The target is a probable addiction module antidote protein from Gammaproteobacteria, and the sequence used here may be just one domain of it.

Target sequence: MVEESVTFSRYDTADYLRDERDIQAYLEAALEDGDPAMIALALGNIARARNISQLARETHMSREGVYKALSGRGNPSFATIAKLASALGYRITLEQKQT

The binder is an 84-residue minibinder that meets it with two helices.

Starting design: SLEGMTREELIDLYELQEDPGQLARRQFPRRIAQATGDLEEAKKVSGEAEAAARANLNDIIARERDADRKVRESKQQILDVLNQ

Predicted structure:
Amino acid sequence: MVEESVTFSRYDTADYLRDERDIQAYLEAALEDGDPAMIALALGNIARARNISQLARETHMSREGVYKALSGRGNPSFATIAKLASALGYRITLEQKQT
Amino acid sequence: SLEGMTREELIDLYELQEDPGQLARRQFPRRIAQATGDLEEAKKVSGEAEAAARANLNDIIARERDADRKVRESKQQILDVLNQ
Repeated sequence: MVEESVTFSRYDTADYLRDERDIQAYLEAALEDGDPAMIALALGNIARARNISQLARETHMSREGVYKALSGRGNPSFATIAKLASALGYRITLEQKQT
Repeated sequence: SLEGMTREELIDLYELQEDPGQLARRQFPRRIAQATGDLEEAKKVSGEAEAAARANLNDIIARERDADRKVRESKQQILDVLNQ
């Protein structure tokens, strides 16, 4: 018994983050936007480009918890975003604007 | 596969392709600007440096075009299933 299936050509941002220069440019663009949901989504894409299982271990979260927090559809707490960013090697800072 | 998804799930998936695609595309202008500046500096150094910088710029542009194509193809495949 053989089922014919439709081949889906899924777009995945992680496929276009080949090295840390790509990742840095991507993260900077997400931070310029400033929307917390888009920042969480960007961190999720970076995690998939690197290794989601390692991120879950480092943050002491379940894999499901990491996926949910980084889906772009949730409302993760700032504490959760800070923990995930730190595990990805980032430090969150605030800069005062000149205007 | 797409065939195991409800209509509501397919609509959600479609919207997911649009949002990540727009955000991901923002990195390419930054990388293109960086590579263009690198090319201008390489022209001041040597022909070998210029050729390498131009190849890098062309690679980034090609990757942007591939990402745009993939997003369009993914969205069309979802629409094809929804319209069955």

The site includes a target loop bearing Phe8 and Tyr11, the region around Tyr16 and Arg18, and a helical face running from Arg21 to Asp33. All structures and outcomes here are computed, with each substitution's effect inferred from a predicted complex rather than measured. Every mutant is compared with the parent sequence, meaning the best binder so far.

## Mutant 1

The first mutant changes binder Glu3 to Gln and Ile78 to Phe. Glu3, in a loop, only grazes target Glu4, Ser5 and Val6, while Ile78, in helix 2, rests against target Phe8. The pair is predicted to bind more weakly. No reliable pose emerges; a second ring may crowd Phe8, but either substitution could be responsible.

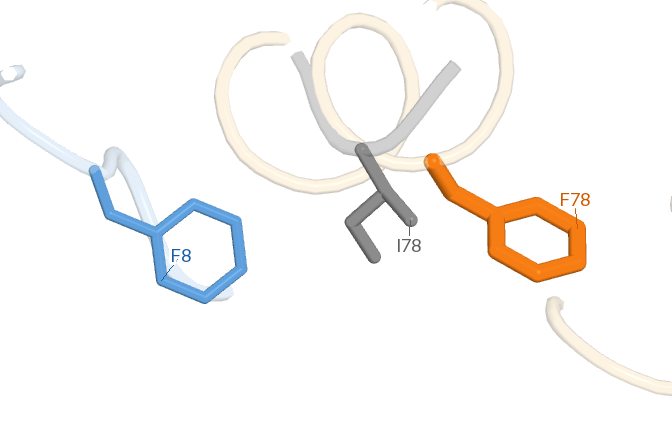
Ile78 to Phe beside target Phe8, overlaid on the parent's pose, with the old side chain gray, the new one orange and target residues blue, as in all close-ups. Only one of the repeated predictions is pictured each time, with dashes for its possible hydrogen bonds; the text goes by what most predictions agree on, which may be fewer bonds.

## Mutant 2

Here the binder takes Arg31 to Tyr and Glu73 to Phe. Arg31, in helix 1, forms a salt bridge with target Asp22 and lies against Ala25 and the like-charged Arg21. Glu73, in helix 2, just brushes target Ser9. Predicted affinity is lower, and the binder's placement is uncertain. Tyrosine cannot make the salt bridge, which is one possible cause.

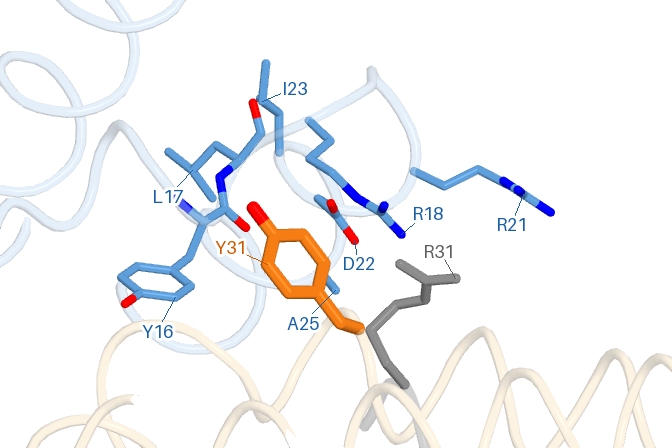
Arg31 to Tyr, overlaid on the parent's pose, near target Arg21, Asp22 and Ala25.

## Mutant 3

Next come binder Leu23 to Lys and Asp59 to Glu. Leu23, in helix 1, nestles against target Tyr26, Ala30 and Met38, and Asp59, in helix 2, pairs with target Arg18. The calculation disfavors the combination and settles on no clear pose. Putting a charge in a nonpolar patch seems the likelier problem, although the longer acid could also matter.

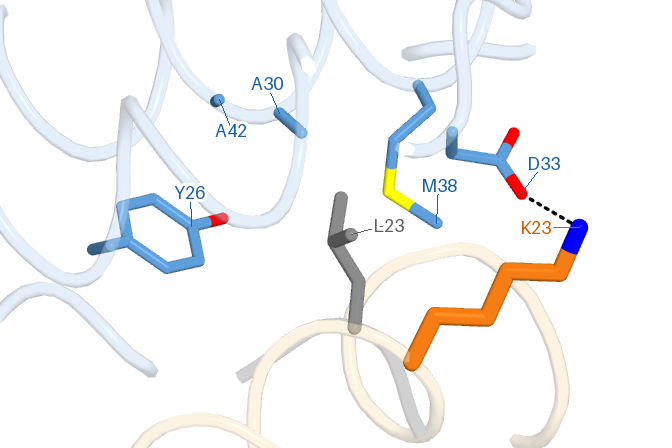
Leu23 to Lys among target Tyr26, Ala30, Asp33 and Met38.

## Mutant 4

Both substitutions fall in binder helix 1: Leu16 to Pro and Ala24 to Thr. Leu16 has only slight contact with target Arg73, and Ala24 sits against target Thr13. Together they are expected to reduce affinity. Without a dependable pose, we can only suspect that proline distorts the helix or that branched threonine fits poorly.

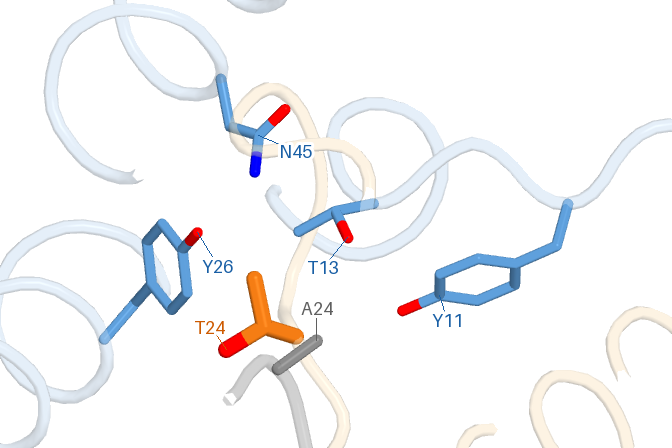
Ala24 to Thr, overlaid on the parent's pose, near target Tyr11, Thr13 and Tyr26.

## Mutant 5

Binder Arg31 to Val is tested alone, replacing the partner of target Asp22 and neighbor of target Arg21 and Ala25. It is predicted to be harmful. The pose is unresolved, but this time one position is responsible. Arginine's reach and salt bridge apparently outweigh any repulsion from Arg21.

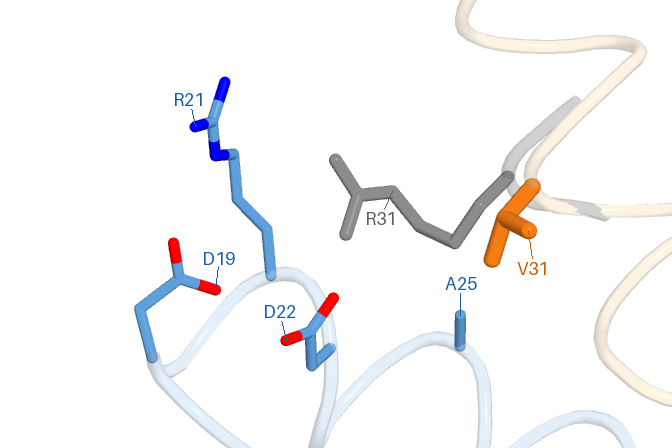
Arg31 to Val, overlaid on the parent's pose, near target Arg21, Asp22 and Ala25.

## Mutant 6

This mutant combines binder Ala24 to Pro with Val71 to Ser. Ala24 contacts target Thr13, and Val71, in helix 2, leans on target Tyr11. Weaker binding is predicted, with no trustworthy pose. Proline may strain helix 1, serine may give the tyrosine too little nonpolar surface, or both.

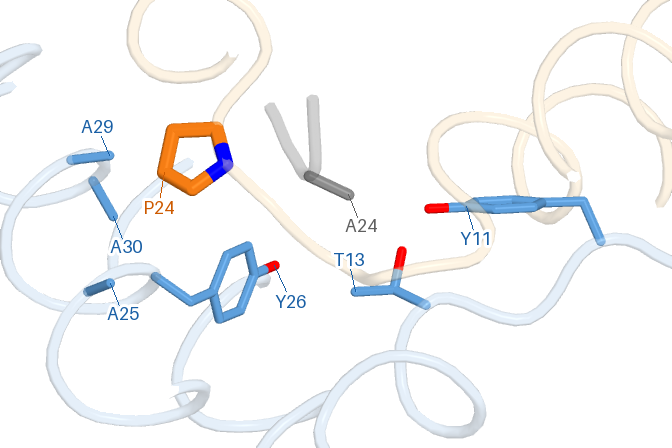
Ala24 to Pro, overlaid on the parent's pose, near target Tyr11, Thr13 and Tyr26.

## Mutant 7

Now the binder has Leu23 to Phe, at the patch of target Tyr26, Ala30 and Met38, and Arg31 to Lys, opposite target Asp22. This mutant is disfavored by the calculation and cannot be placed with confidence. Although both substitutions keep the chemical class, phenylalanine is bulkier and lysine offers fewer hydrogen bonds, so shape may matter at either position.

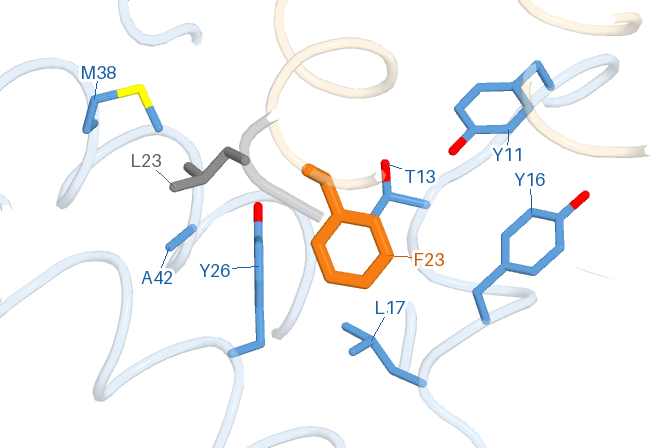
Leu23 to Phe near target Tyr26, Met38 and Ala42.

## Mutant 8

The substitution is Gln27 to Met, in binder helix 1. Gln27 hydrogen-bonds to the backbone of target Tyr16 and lies against target Ala25 and Tyr26. The mutant is predicted to bind more tightly and becomes the parent sequence.

Methionine gives up the hydrogen bond but keeps the packing, and its nonpolar chain probably suits those neighbors better. Binder Arg63 now bonds to the Tyr16 backbone instead, and binder Arg26 gains contact with target Ala29. Meanwhile, binder Pro20, Leu23 and Ala24 lose touch with target Leu41, Ala30 and Thr13, respectively.

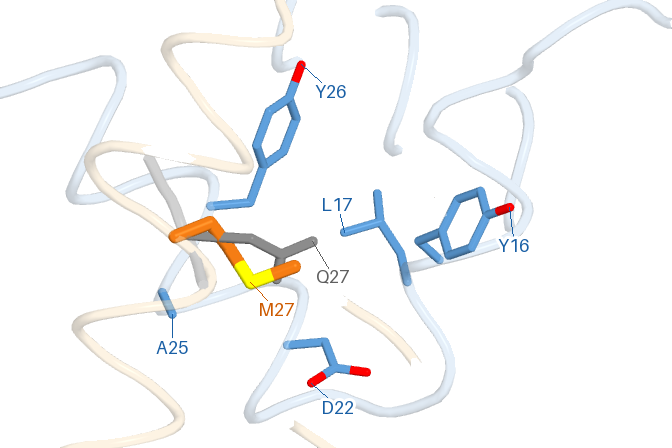
Gln27 to Met beside target Tyr16, Ala25 and Tyr26.

## Mutant 9

Binder Glu15 to Leu, in helix 1, accompanies Glu73 to Asp. Neither glutamate holds a steady target contact in this parent. Predicted affinity is essentially unchanged, so the parent is kept. Leu15 reaches target Arg73 while binder Asp73 stays clear of the target, suggesting that both positions are peripheral.

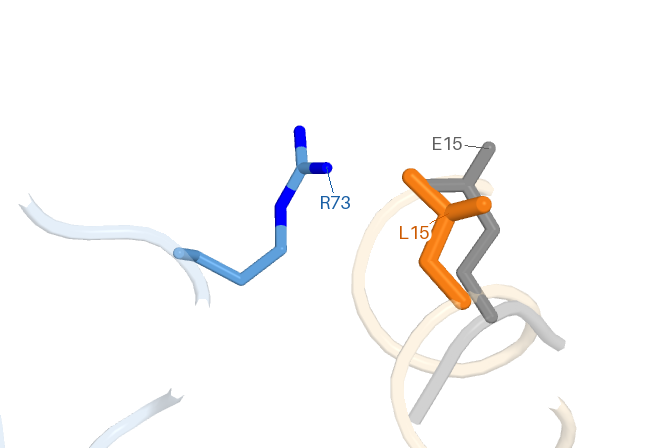
Glu15 to Leu beside target Arg73.

## Mutant 10

Binder Ile78 to Gly removes a side chain that rests on target Phe8. Predicted affinity is far lower, and no credible pose remains. Glycine leaves nothing to cover the ring and tends to loosen helices, either of which could explain the drop.

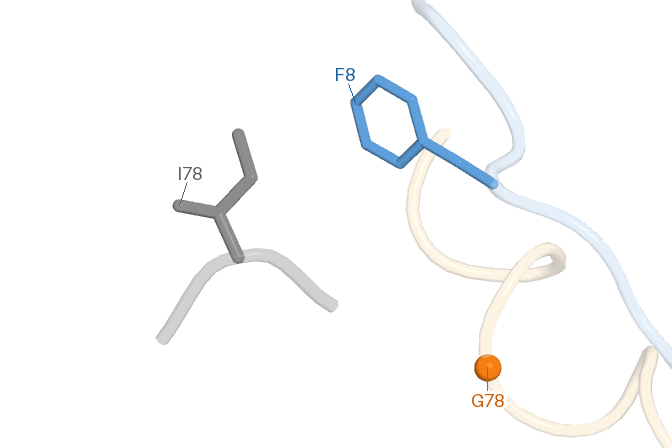
Ile78 to Gly, overlaid on the parent's pose, beside target Phe8.

## Mutant 11

Two binder arginines change: Arg30 to Glu and Arg63 to Lys. Arg30, in helix 1, contacts target Ala25 and forms salt bridges with Glu28 and Glu32. Arg63, in helix 2, lies along target Arg18, pairs with Asp22 and bonds to the Tyr16 backbone. The changes are predicted to be harmful, leaving the pose in doubt. The new glutamate may be repelled by the target's acids, and lysine may not serve both of Arg63's polar partners.

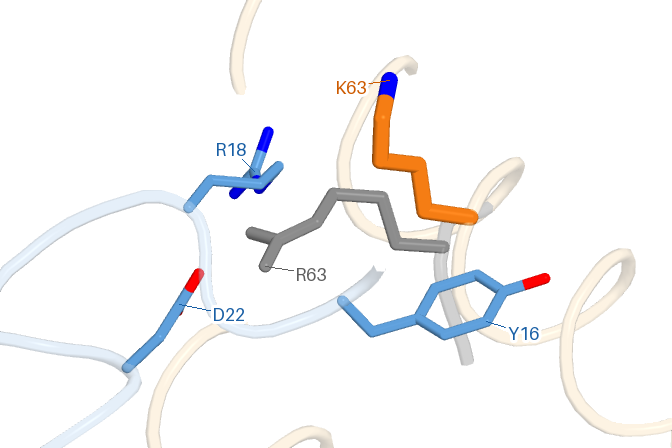
Arg63 to Lys near target Tyr16, Arg18 and Asp22.

## Mutant 12

Binder Leu13 to Tyr alters helix 1's contact with target Phe8. It is expected to reduce affinity sharply. There is no firm pose to inspect, but a large ring with a polar tip plausibly cannot fit where leucine does.

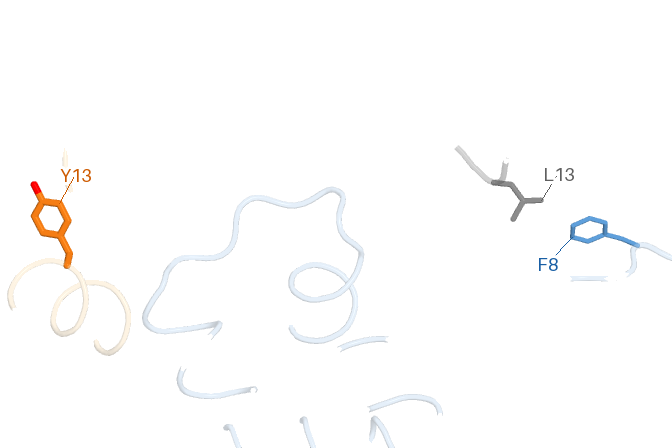
Leu13 to Tyr, overlaid on the parent's pose, beside target Phe8.

## Mutant 13

Binder Pro20 to Glu changes a helix 1 residue with no steady target contact in this parent. Much tighter binding is predicted, and the mutant becomes the new parent sequence.

Glu20 hydrogen-bonds to target Thr13 and Asn45, packs against Tyr11 and Leu41, and forms a salt bridge with Arg10, despite the nearby Asp12. Binder Leu16, Gln17 and Leu23 also gain packing on target Leu41, Tyr11 and Ala30, respectively. Proline lacks the backbone NH that helices use, so simply removing it may let this stretch settle onto the target.

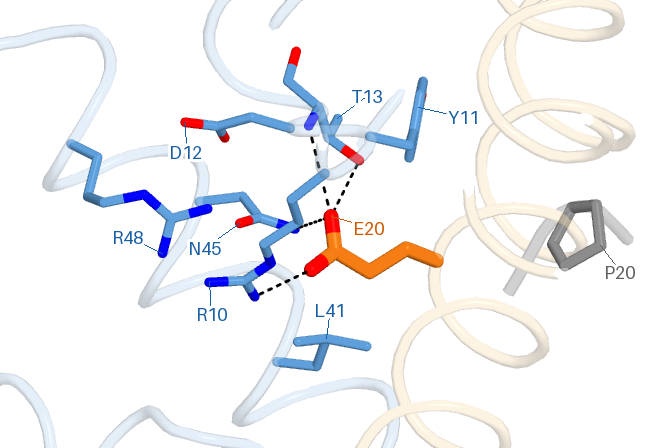
Pro20 to Glu, with the old binder overlaid on the new pose, near target Arg10, Tyr11, Thr13, Leu41 and Asn45.

## Mutant 14

Neighbors in binder helix 1 change together: Pro29 to Ala and Arg30 to Ile. Pro29 has no lasting target contact, while Arg30 lies against target Ala25, Glu28 and Ala29 and pairs with Glu28 and Glu32. The calculation favors this mutant, and both substitutions are carried forward.

Ile30 keeps the packing without the salt bridges, and binder Ala29 stays off the target. Binder Leu23 gains target Ala29, while binder Lys70 loses target Ser9 and Glu20 loses its bond to the target Thr13 backbone. A more regular helix or better nonpolar packing could be responsible; this mutant cannot separate them.

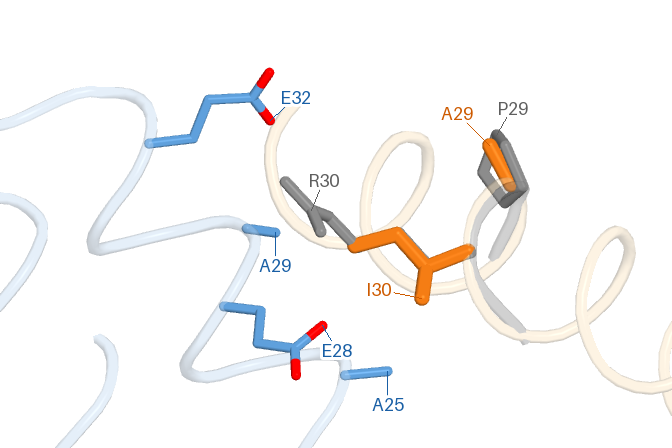
Pro29 to Ala and Arg30 to Ile near target Ala25, Glu28, Ala29 and Glu32.

## Mutant 15

The binder now takes Asp12 to Gln and Asp66 to Val. Asp12, in helix 1, forms a salt bridge with target Arg73, and Asp66, in helix 2, packs against and hydrogen-bonds to target Tyr16. The pair is predicted to be harmless but no help, and the parent stays.

Both new residues merely skim their partners. Binder Phe28 loses target Tyr16, while binder Lys70 regains target Ser9. The lost contacts may be worth little, or the recovered ones may offset them.

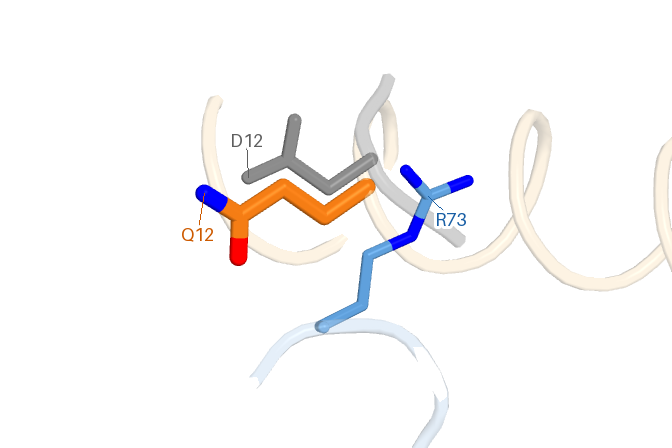
Asp12 to Gln beside target Arg73.

## Mutant 16

Binder Glu20 to Ser shortens a side chain that, in this parent, packs against target Tyr11 and Leu41 and hydrogen-bonds to Thr13 and Asn45. Predicted affinity is about the same, so Glu20 is retained. Serine keeps only the Tyr11 contact, which suggests that the earlier gain owes more to removing proline than to glutamate's bonds.

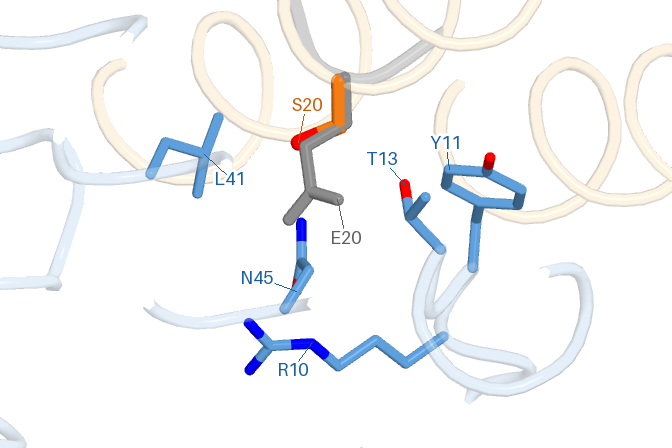
Glu20 to Ser near target Tyr11, Thr13, Leu41 and Asn45.

## What the predictions favor

The best design is mutant 14, carrying Pro20 to Glu, Gln27 to Met, Pro29 to Ala and Arg30 to Ile. Its interface is modelled with confidence, and it is predicted to bind far more tightly than the starting design.

Final design: SLEGMTREELIDLYELQEDEGQLARRMFAIRIAQATGDLEEAKKVSGEAEAAARANLNDIIARERDADRKVRESKQQILDVLNQ

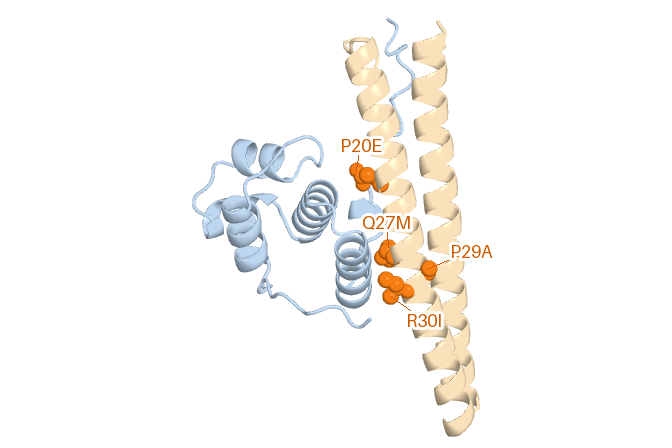
The final complex, with the target pale blue, the binder pale orange and side chains that differ from the start as orange spheres.

The predictions favor aliphatic side chains around target Phe8, supplied by binder Leu13 and Ile78. Tyrosine at 13 and glycine at 78 each bring a large predicted loss. Along target Ala25, Tyr26, Ala29 and Ala30, the favored surface is nonpolar, with methionine at binder position 27 and, on less direct evidence, leucine at 23 and isoleucine at 30.

Target Asp22 appears to want a long, positive partner, binder Arg31. Binder Arg63 beside it, Asp59 opposite target Arg18 and Val71 against target Tyr11 are prudent to keep, though none is tested alone. Binder position 20 accepts glutamate or serine, and the polar contacts at 12 and 66 look dispensable. The calculations argue against proline in this stretch of helix 1, an acid facing target Glu28 and Glu32, and a charge in the patch beside target Tyr26, although only the proline at 20 is tested in isolation.